A proline sits within an exposed helix of putative peroxiredoxin-A from Saccharomycetales, with leucines, lysines and an arginine close by. That helix and a nearby loop formed the site for an 81-residue minibinder. All the structures here came from modelling, and every effect on binding was predicted from those models, not measured.

Target sequence: MAPIKRGDRFPTTDDVYYIPPEGGEPGPLELSKFVKTKKFVVVSVPGAFTPPCTEQHLPGYIKNLPRILSKGVDFVLVISQNDPFVLKGWKKELGAADAKKLVFVSDPNLKLTKKLGSTIDLSAIGLGTRSGRLALIVNRSGIVEYAAIENGGEVDVSTAQKIIAKL

Starting binder: QLVRTYRGAYSRYIRQFLAAPPAEQQELARGIVLESQDPEELDAGRLARIRRIRWRYENGVLYLMVEDERGRTIEFRFRLQ

In silico complex, binder last:
């Protein structure tokens, strides 16, 4: 599958899950309820608690969440293969438990990630197949307005600063 | 005219706002208000579009006076913790 790019429709797959802000059990996130009506940023990462995601990638999005929202973004989705309980713990570790508009989403079978064309095989270091690192801006018509896809393990083009420059 | 009070929530962002240069404070205040809103407060035009925000900080509480484009105001009070 070719990587998602500017001009593509954002896929409305099932099989993604989250724990709502009020807590409780994981439930499905119904993408069709907001794709084509909301503007959102997607940040896809290889894994919760990993040093690059934790130390280099997510802190900028947490710090800049007010700026991102102020530029007309309704919310930011952080997507990884990890289960919703791991993601909840990671969000707390990042100091972002009260950030309602930064939503951590589990793609446990990589169904969404495969539609985005962004799987990465990290089996050599024990992580298995994961979501590759990227960031997207999706407009209120469900179209990808900007796609920043990392080429390798670095945090370079998908930073909050780079995304803010395109909002 | 409504008042919304938050006790300890969003303290990271409130401190960021207070430490920011004046040129950035309006944008940050706007983002903090948007972060704090429930969807129903934005839905149906209750706080349709923010026209401007004025602020003051007293005794550990950040006050944001938010005016929408219809002239309605909501006061947000963020008590730091």
């Amino acid at each position: 599958m070719a990587p998602i790019k500017r001009g593509d429709r954002f896929p409305t797959t099932d099989d993604v899950y989250y724990i709502p802000p009020e807590g409780g059990e994981p439930g499905p996130l119904e993408l069709s309820k907001f794709v084509k009506t909301k503007k959102f940023v997607v940040v896809s990462v290889p894994g919760a608690f990993t040093p690059p995601c934790t130390e280099q990638h997510l802190p900028g999005y947490i710090k800049n969440l007010p700026r991102i929202l102020s530029k007309g973004v309704d919310f930011v989705l952080v997507i990884s293969q990890n289960d919703p309980f791991v993601l909840k713990g990671w969000k707390k570790e990042l100091g972002a438990a009260d950030a309602k508009k930064l939503v951590f989403v589990s793609d446990p079978n990589l169904k969404l990630t495969k539609k985005l064309g962004s799987t990465i095989d990290l089996s050599a270091i024990g992580l298995g197949t994961r979501s590759g690192r990227l960031a997207l801006i999706v407009n209120r018509s469900g179209i990808v307005e900007y796609a920043a896809i990392e080429n390798g393990g670095e945090v370079d083009v998908s930073t909050a600063q780079k995304i803010i420059a395109k909002l | 005219q409504l008042v919304r009070t938050y006790r300890g929530a969003y303290s990271r962002y409130i401190r960021q706002f207070l430490a920011a240069p004046p040129a950035e404070q309006q944008e940050l205040a706007r983002g903090i208000v948007l972060e704090s809103q429930d969807p129903e407060e934005l839905d149906a035009g209750r706080l349709a579009r923010i026209r401007r925000i004025r602020w003051r900080y007293e005794n550990g509480v950040l006050y944001l006076m938010v005016e929408d484009e219809r002239g309605r105001t909501i006061e947000f009070r963020f008590r730091l913790q």

In the starting model, the binder's first helix reached the target's Ile62, Leu65 and Pro66, along with Gly95 and Asp98 in the loop. Its second helix ran from the target's Arg67 and Lys71 to Lys100 and Lys101. Each step made several substitutions in the best binder so far, called the reference, and was compared with it.

The first step, Tyr13Ile/Leu28Val, was predicted to bind far worse. The binder's Tyr13 had hydrogen-bonded to the backbone of target Ile62 and rested on Leu65 and Pro66, while its Leu28 lay against target Arg67. Both replacements are shorter, and isoleucine has no side-chain hydrogen-bond donor, which may explain why the variant could not be placed reliably.

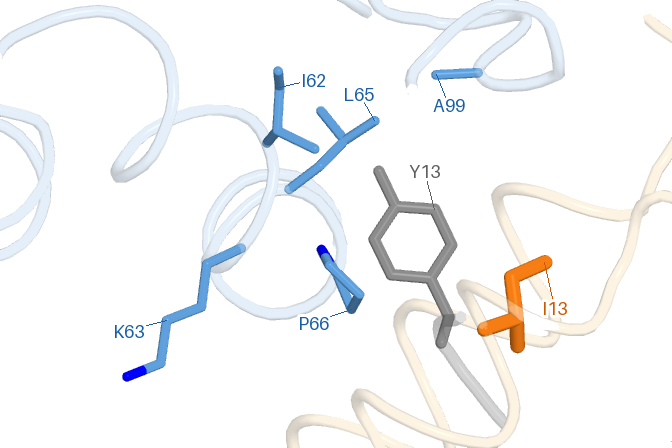
Tyr13Ile near target Ile62, Leu65 and Pro66, with the old side chain in gray, the new one in orange and target residues in blue. Dashes in these pictures mark polar contacts in a single prediction; the text follows the consensus of the predictions, so the two can differ.

Tyr10Leu/Leu34Met was predicted to be strongly deleterious. In the binder, Tyr10 had leaned on target Asp98 and Leu34 on target Leu69. Their hydrogen bonds used backbone atoms, which the new residues also have, so altered side-chain shape is the likelier problem. The modelled binding position became uncertain.

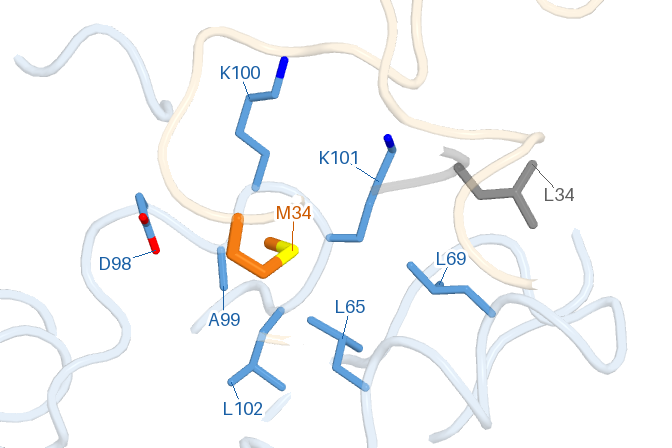
Leu34Met near target Leu69 and Lys101, with the variant overlaid on the earlier design's pose.

With Glu24Phe/Gly31Val, predicted affinity was much lower. Phenylalanine cannot make the salt bridge that binder Glu24 had formed with target Arg67. Binder Gly31 had only grazed the target's Pro66, Leu69 and Ser70, but a branched side chain there may have crowded the helices. No dependable complex emerged to distinguish these explanations.

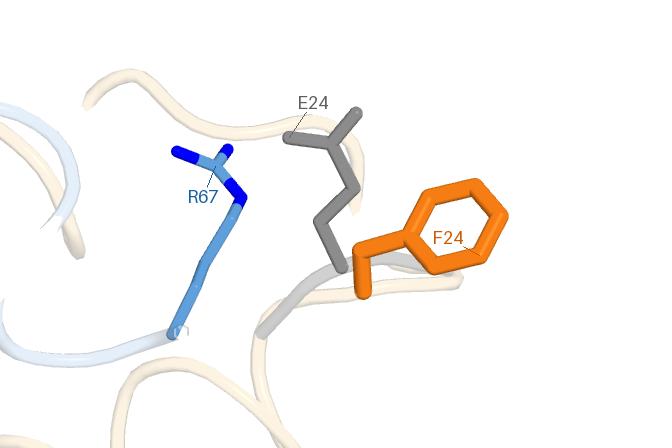
Glu24Phe beside target Arg67, with the variant overlaid on the earlier design's pose.

Tyr13Arg/Arg30Glu/Gly31Gln/Glu35Leu was also predicted to bind far worse. It removed the binder's aromatic ring from target Pro66, reversed the charge beside target Ser70 and enlarged the glycine. Leucine also could not replace the side-chain hydrogen bonds from binder Glu35 to the backbone of target Lys100 and Lys101. Any of these could have unsettled the model, and the starting design remained the reference.

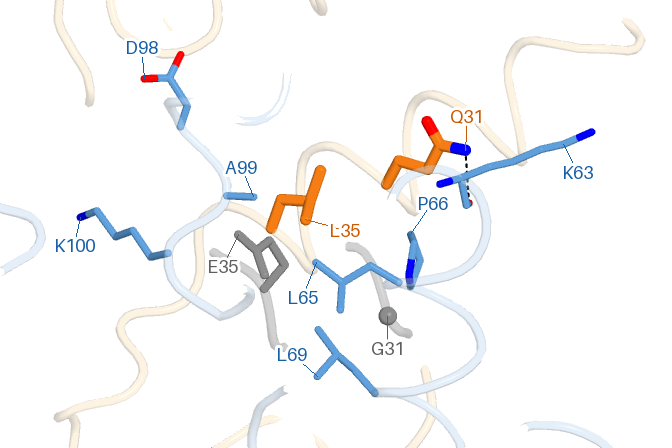
Glu35Leu and Gly31Gln near target Leu65, Pro66, Leu69 and Lys100.

Predicted affinity was higher with Tyr13Trp/Gln16Asp. The binder's tryptophan kept the hydrogen bond to the backbone of target Ile62 and the contacts with Leu65 and Pro66, and its larger ring also reached Ala99. Binder Asp16 traded glutamine's bond to the backbone of target Lys63 for a salt bridge with that lysine. Binder Glu35 gained packing against target Leu65 and Lys100 as well. Broader ring contact and matched charges both plausibly helped, and this design became the reference.

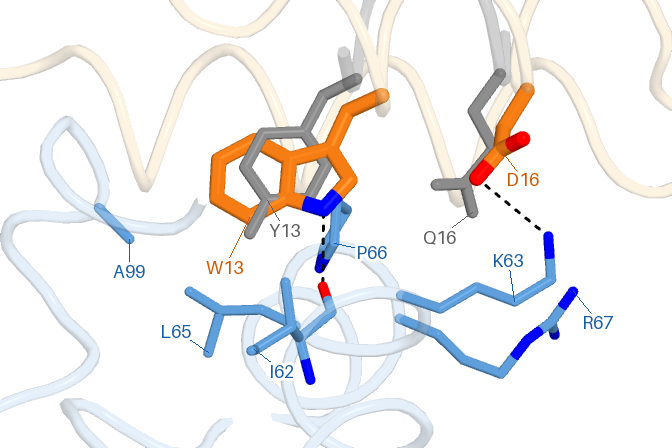
Tyr13Trp and Gln16Asp with target Ile62, Lys63, Leu65, Pro66 and Ala99.

Arg12Ile/Trp55Pro gave a much lower predicted affinity and an uncertain complex. Binder Arg12 had touched target Ile62 and hydrogen-bonded to the backbone of Leu94, a bond isoleucine's side chain cannot make. Binder Trp55 lay in a strand with no lasting target contact, so any effect of the proline was probably indirect.

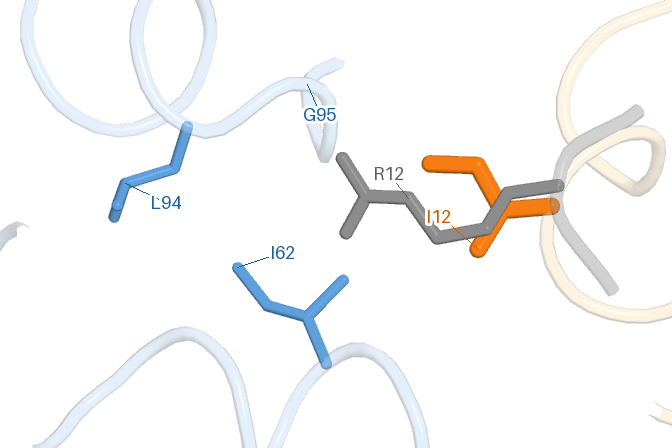
Arg12Ile near target Ile62, Leu94 and Gly95.

Arg12Ala/Trp13Tyr was predicted to be roughly neutral. The binder's alanine made no persistent contact. Its tyrosine kept the bond to target Ile62 and the packing on Leu65 and Pro66 but fell short of Ala99. Elsewhere, binder Tyr10 gained a hydrogen bond to the backbone of target Asp98, while binder Glu35 lost touch with target Leu65. The arginine's contacts thus appeared dispensable, so their loss alone is a poor explanation for the previous step. The reference kept Arg12 and Trp13.

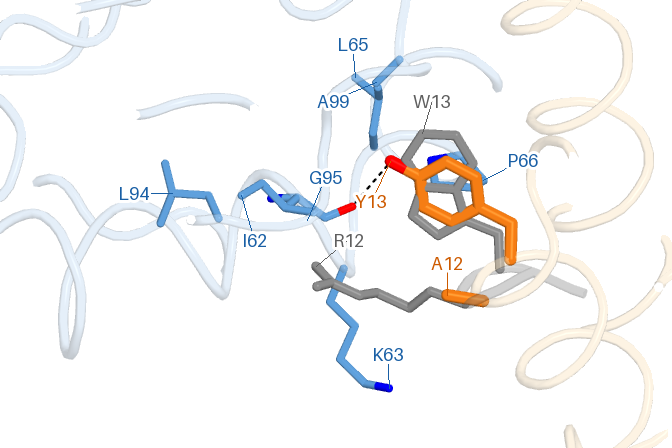
Trp13Tyr and Arg12Ala near target Ile62, Leu65, Pro66 and Leu94.

The Glu24Asn/Glu27Asp variant was predicted to bind much worse. These binder glutamates had formed salt bridges with target Arg67 and Lys71, respectively. Asparagine drops the charge, and aspartate keeps it on a shorter arm. The model found no convincing placement, suggesting that charge, reach or both mattered here.

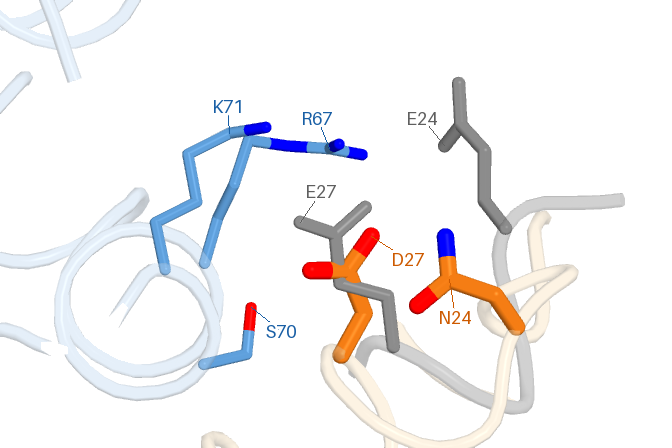
Glu27Asp and Glu24Asn near target Arg67, Ser70 and Lys71, with the variant overlaid on the earlier design's pose.

Predicted affinity was far lower for Asp16Asn/Glu41Asp, whose position on the target was unresolved. Asparagine resembles binder Asp16 in shape but cannot form its salt bridge with target Lys63, while binder Glu41 had no regular target contact. The lost charge is the obvious suspect, although the starting design had been placed with a neutral glutamine at position 16.

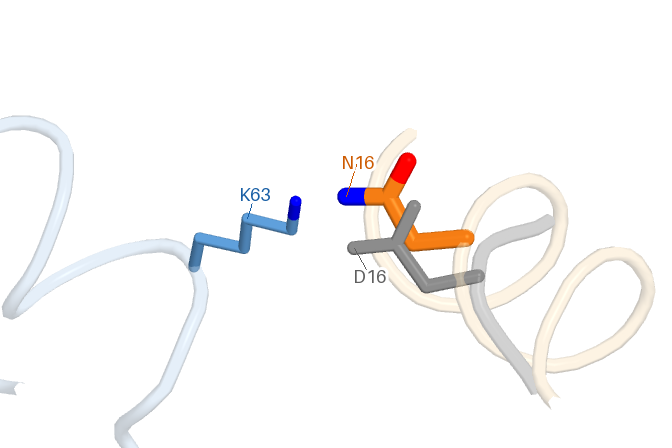
Asp16Asn beside target Lys63.

Trp13Phe/Gly31Tyr/Leu34Val/Gln37Trp was predicted to be highly deleterious. Phenylalanine kept a ring at binder position 13 but had no donor for the backbone of target Ile62. Tyrosine added bulk where the helices approached, valine shortened the side chain facing target Leu69, and tryptophan enlarged a binder loop residue beside target Lys101. Without a trustworthy complex, these effects could not be separated.

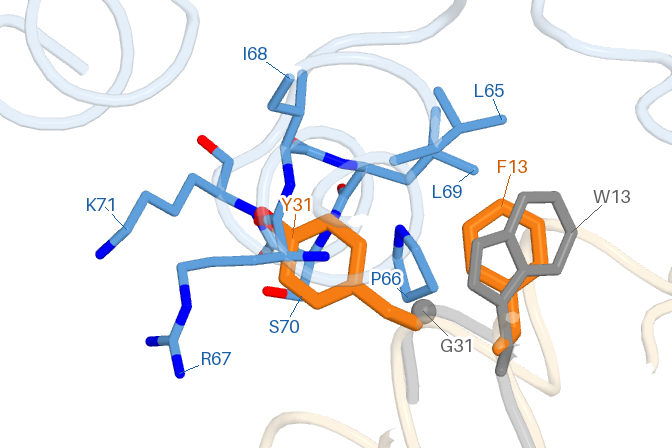
Trp13Phe and Gly31Tyr near target Leu65, Pro66, Leu69 and Ser70, with the variant overlaid on the earlier design's pose.

For Glu24Arg/Glu27Ala/Glu35Tyr/Ser36Asp, predicted affinity was again much lower, with no settled binding position. The binder lost the acids that had paired with target Arg67 and Lys71, and its new arginine could have repelled them. A bulky ring also replaced binder Glu35, which had nestled against the target loop, next to where binder Ser36 bonded to target Lys100 through its own backbone.

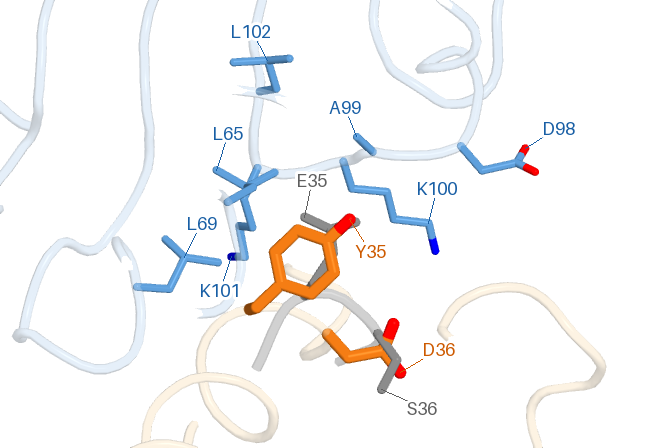
Glu35Tyr and Ser36Asp near target Ala99, Lys100 and Lys101.

Tyr10Phe/Leu42Gln was predicted to bind far worse. Binder Tyr10 had packed on target Asp98 and bonded to it through the binder backbone, both of which phenylalanine could in principle do. Binder Leu42 had lain against target Lys101, and glutamine made that spot more polar. These contacts do not readily explain why the model lost its confidence.

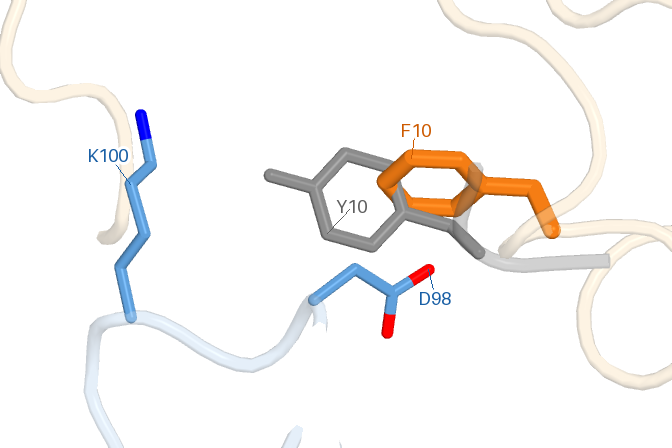
Tyr10Phe near target Asp98 and Lys100, with the variant overlaid on the earlier design's pose.

Glu24Gln/Leu28Gln/Arg30Lys/Leu34Met was likewise predicted to be very deleterious, and its placement was unreliable. It neutralized the binder's partner for target Arg67, made the lightly contacting binder Leu28 polar, and reshaped the side chains on target Ser70 and Leu69. Lost charge at position 24 and methionine at 34 had both appeared in poor variants before, though never alone.

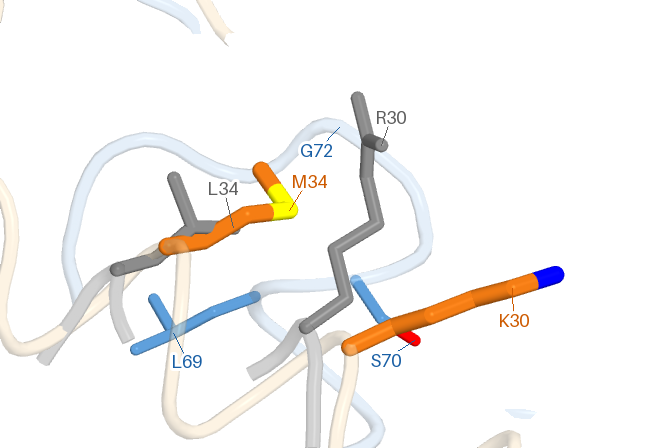
Leu34Met and Arg30Lys near target Leu69 and Ser70.

Gln37Leu/Ile74Arg was predicted to be beneficial. Binder residue 37 kept its hydrogen bond to target Lys101, which used the binder's backbone and so did not need glutamine. Binder residue 74, in a strand, had no sustained target contact before or after. A new bond appeared between the backbones of binder Ala9 and target Gly95, hinting at a small shift in fit, but the substituted residues' own contacts do not explain the gain. Both substitutions entered the reference.

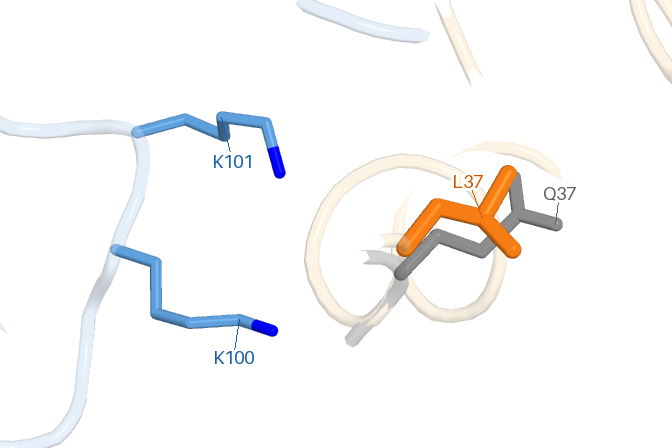
Gln37Leu beside target Lys100 and Lys101.

Tyr6Arg/Glu35Asn/Leu47Phe/Trp55Pro was predicted to bind better. Of these binder positions, only 35 consistently touched the target. Asparagine gave up packing on target Leu65 and Leu69, kept the bonds to the backbone of Lys100 and Lys101, and added one to the backbone of Asp98. Its amide can both donate and accept hydrogen bonds, which plausibly suits an exposed loop, though its contribution was not isolated. The backbone of binder Gly31 also gained a bond to target Ser70. Trp55Pro was tolerated here, casting more suspicion on Arg12Ile in their earlier pairing. All four substitutions were kept.

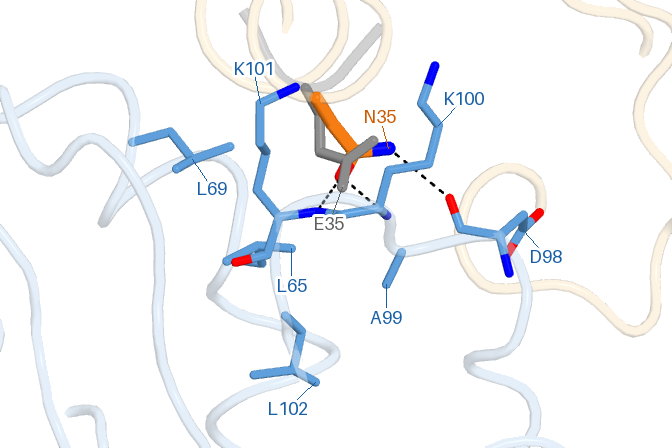
Glu35Asn near target Asp98, Ala99, Lys100 and Lys101.

That design was the best overall, with a confidently modelled interface and a far higher predicted affinity than the start. It carried Tyr6Arg/Tyr13Trp/Gln16Asp/Glu35Asn/Gln37Leu/Leu47Phe/Trp55Pro/Ile74Arg.

Final binder: QLVRTRRGAYSRWIRDFLAAPPAEQQELARGIVLNSLDPEELDAGRFARIRRIRPRYENGVLYLMVEDERGRTREFRFRLQ

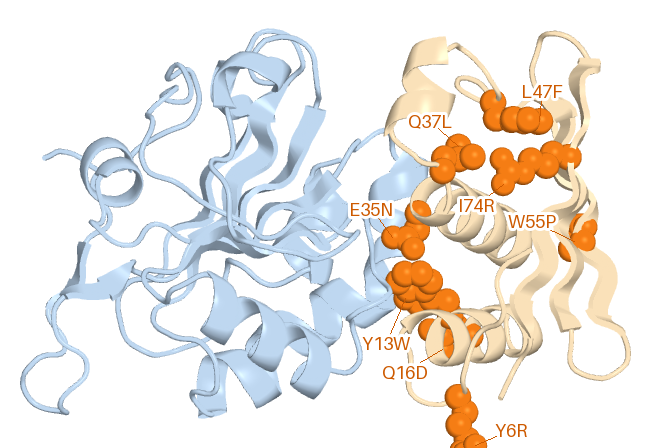
The whole final complex, with the target in pale blue, the binder in pale orange and side chains that differ from the start as orange spheres.

For this target, the predictions favored an aromatic hydrogen-bond donor at binder position 13, tryptophan or tyrosine, covering target Leu65 and Pro66 while bonding to the backbone of Ile62. Around it they favored acids, with binder Asp16, Glu24 and Glu27 paired with target Lys63, Arg67 and Lys71. Binder Asp38, never varied, paired with target Lys100. At the target loop, they favored a polar binder residue 35, asparagine in the best design, bonding to the exposed backbone. The leading designs also kept binder Tyr10 on target Asp98, Leu34 on target Leu69 and a compact Gly31 where the helices met.

Since substitutions always came in groups, the cautions are tentative. The predictions argued against neutralizing or shortening the acids, removing the ring or its donor at binder position 13, putting isoleucine at 12, enlarging Gly31, replacing Tyr10 or Leu34, and placing leucine or tyrosine at 35.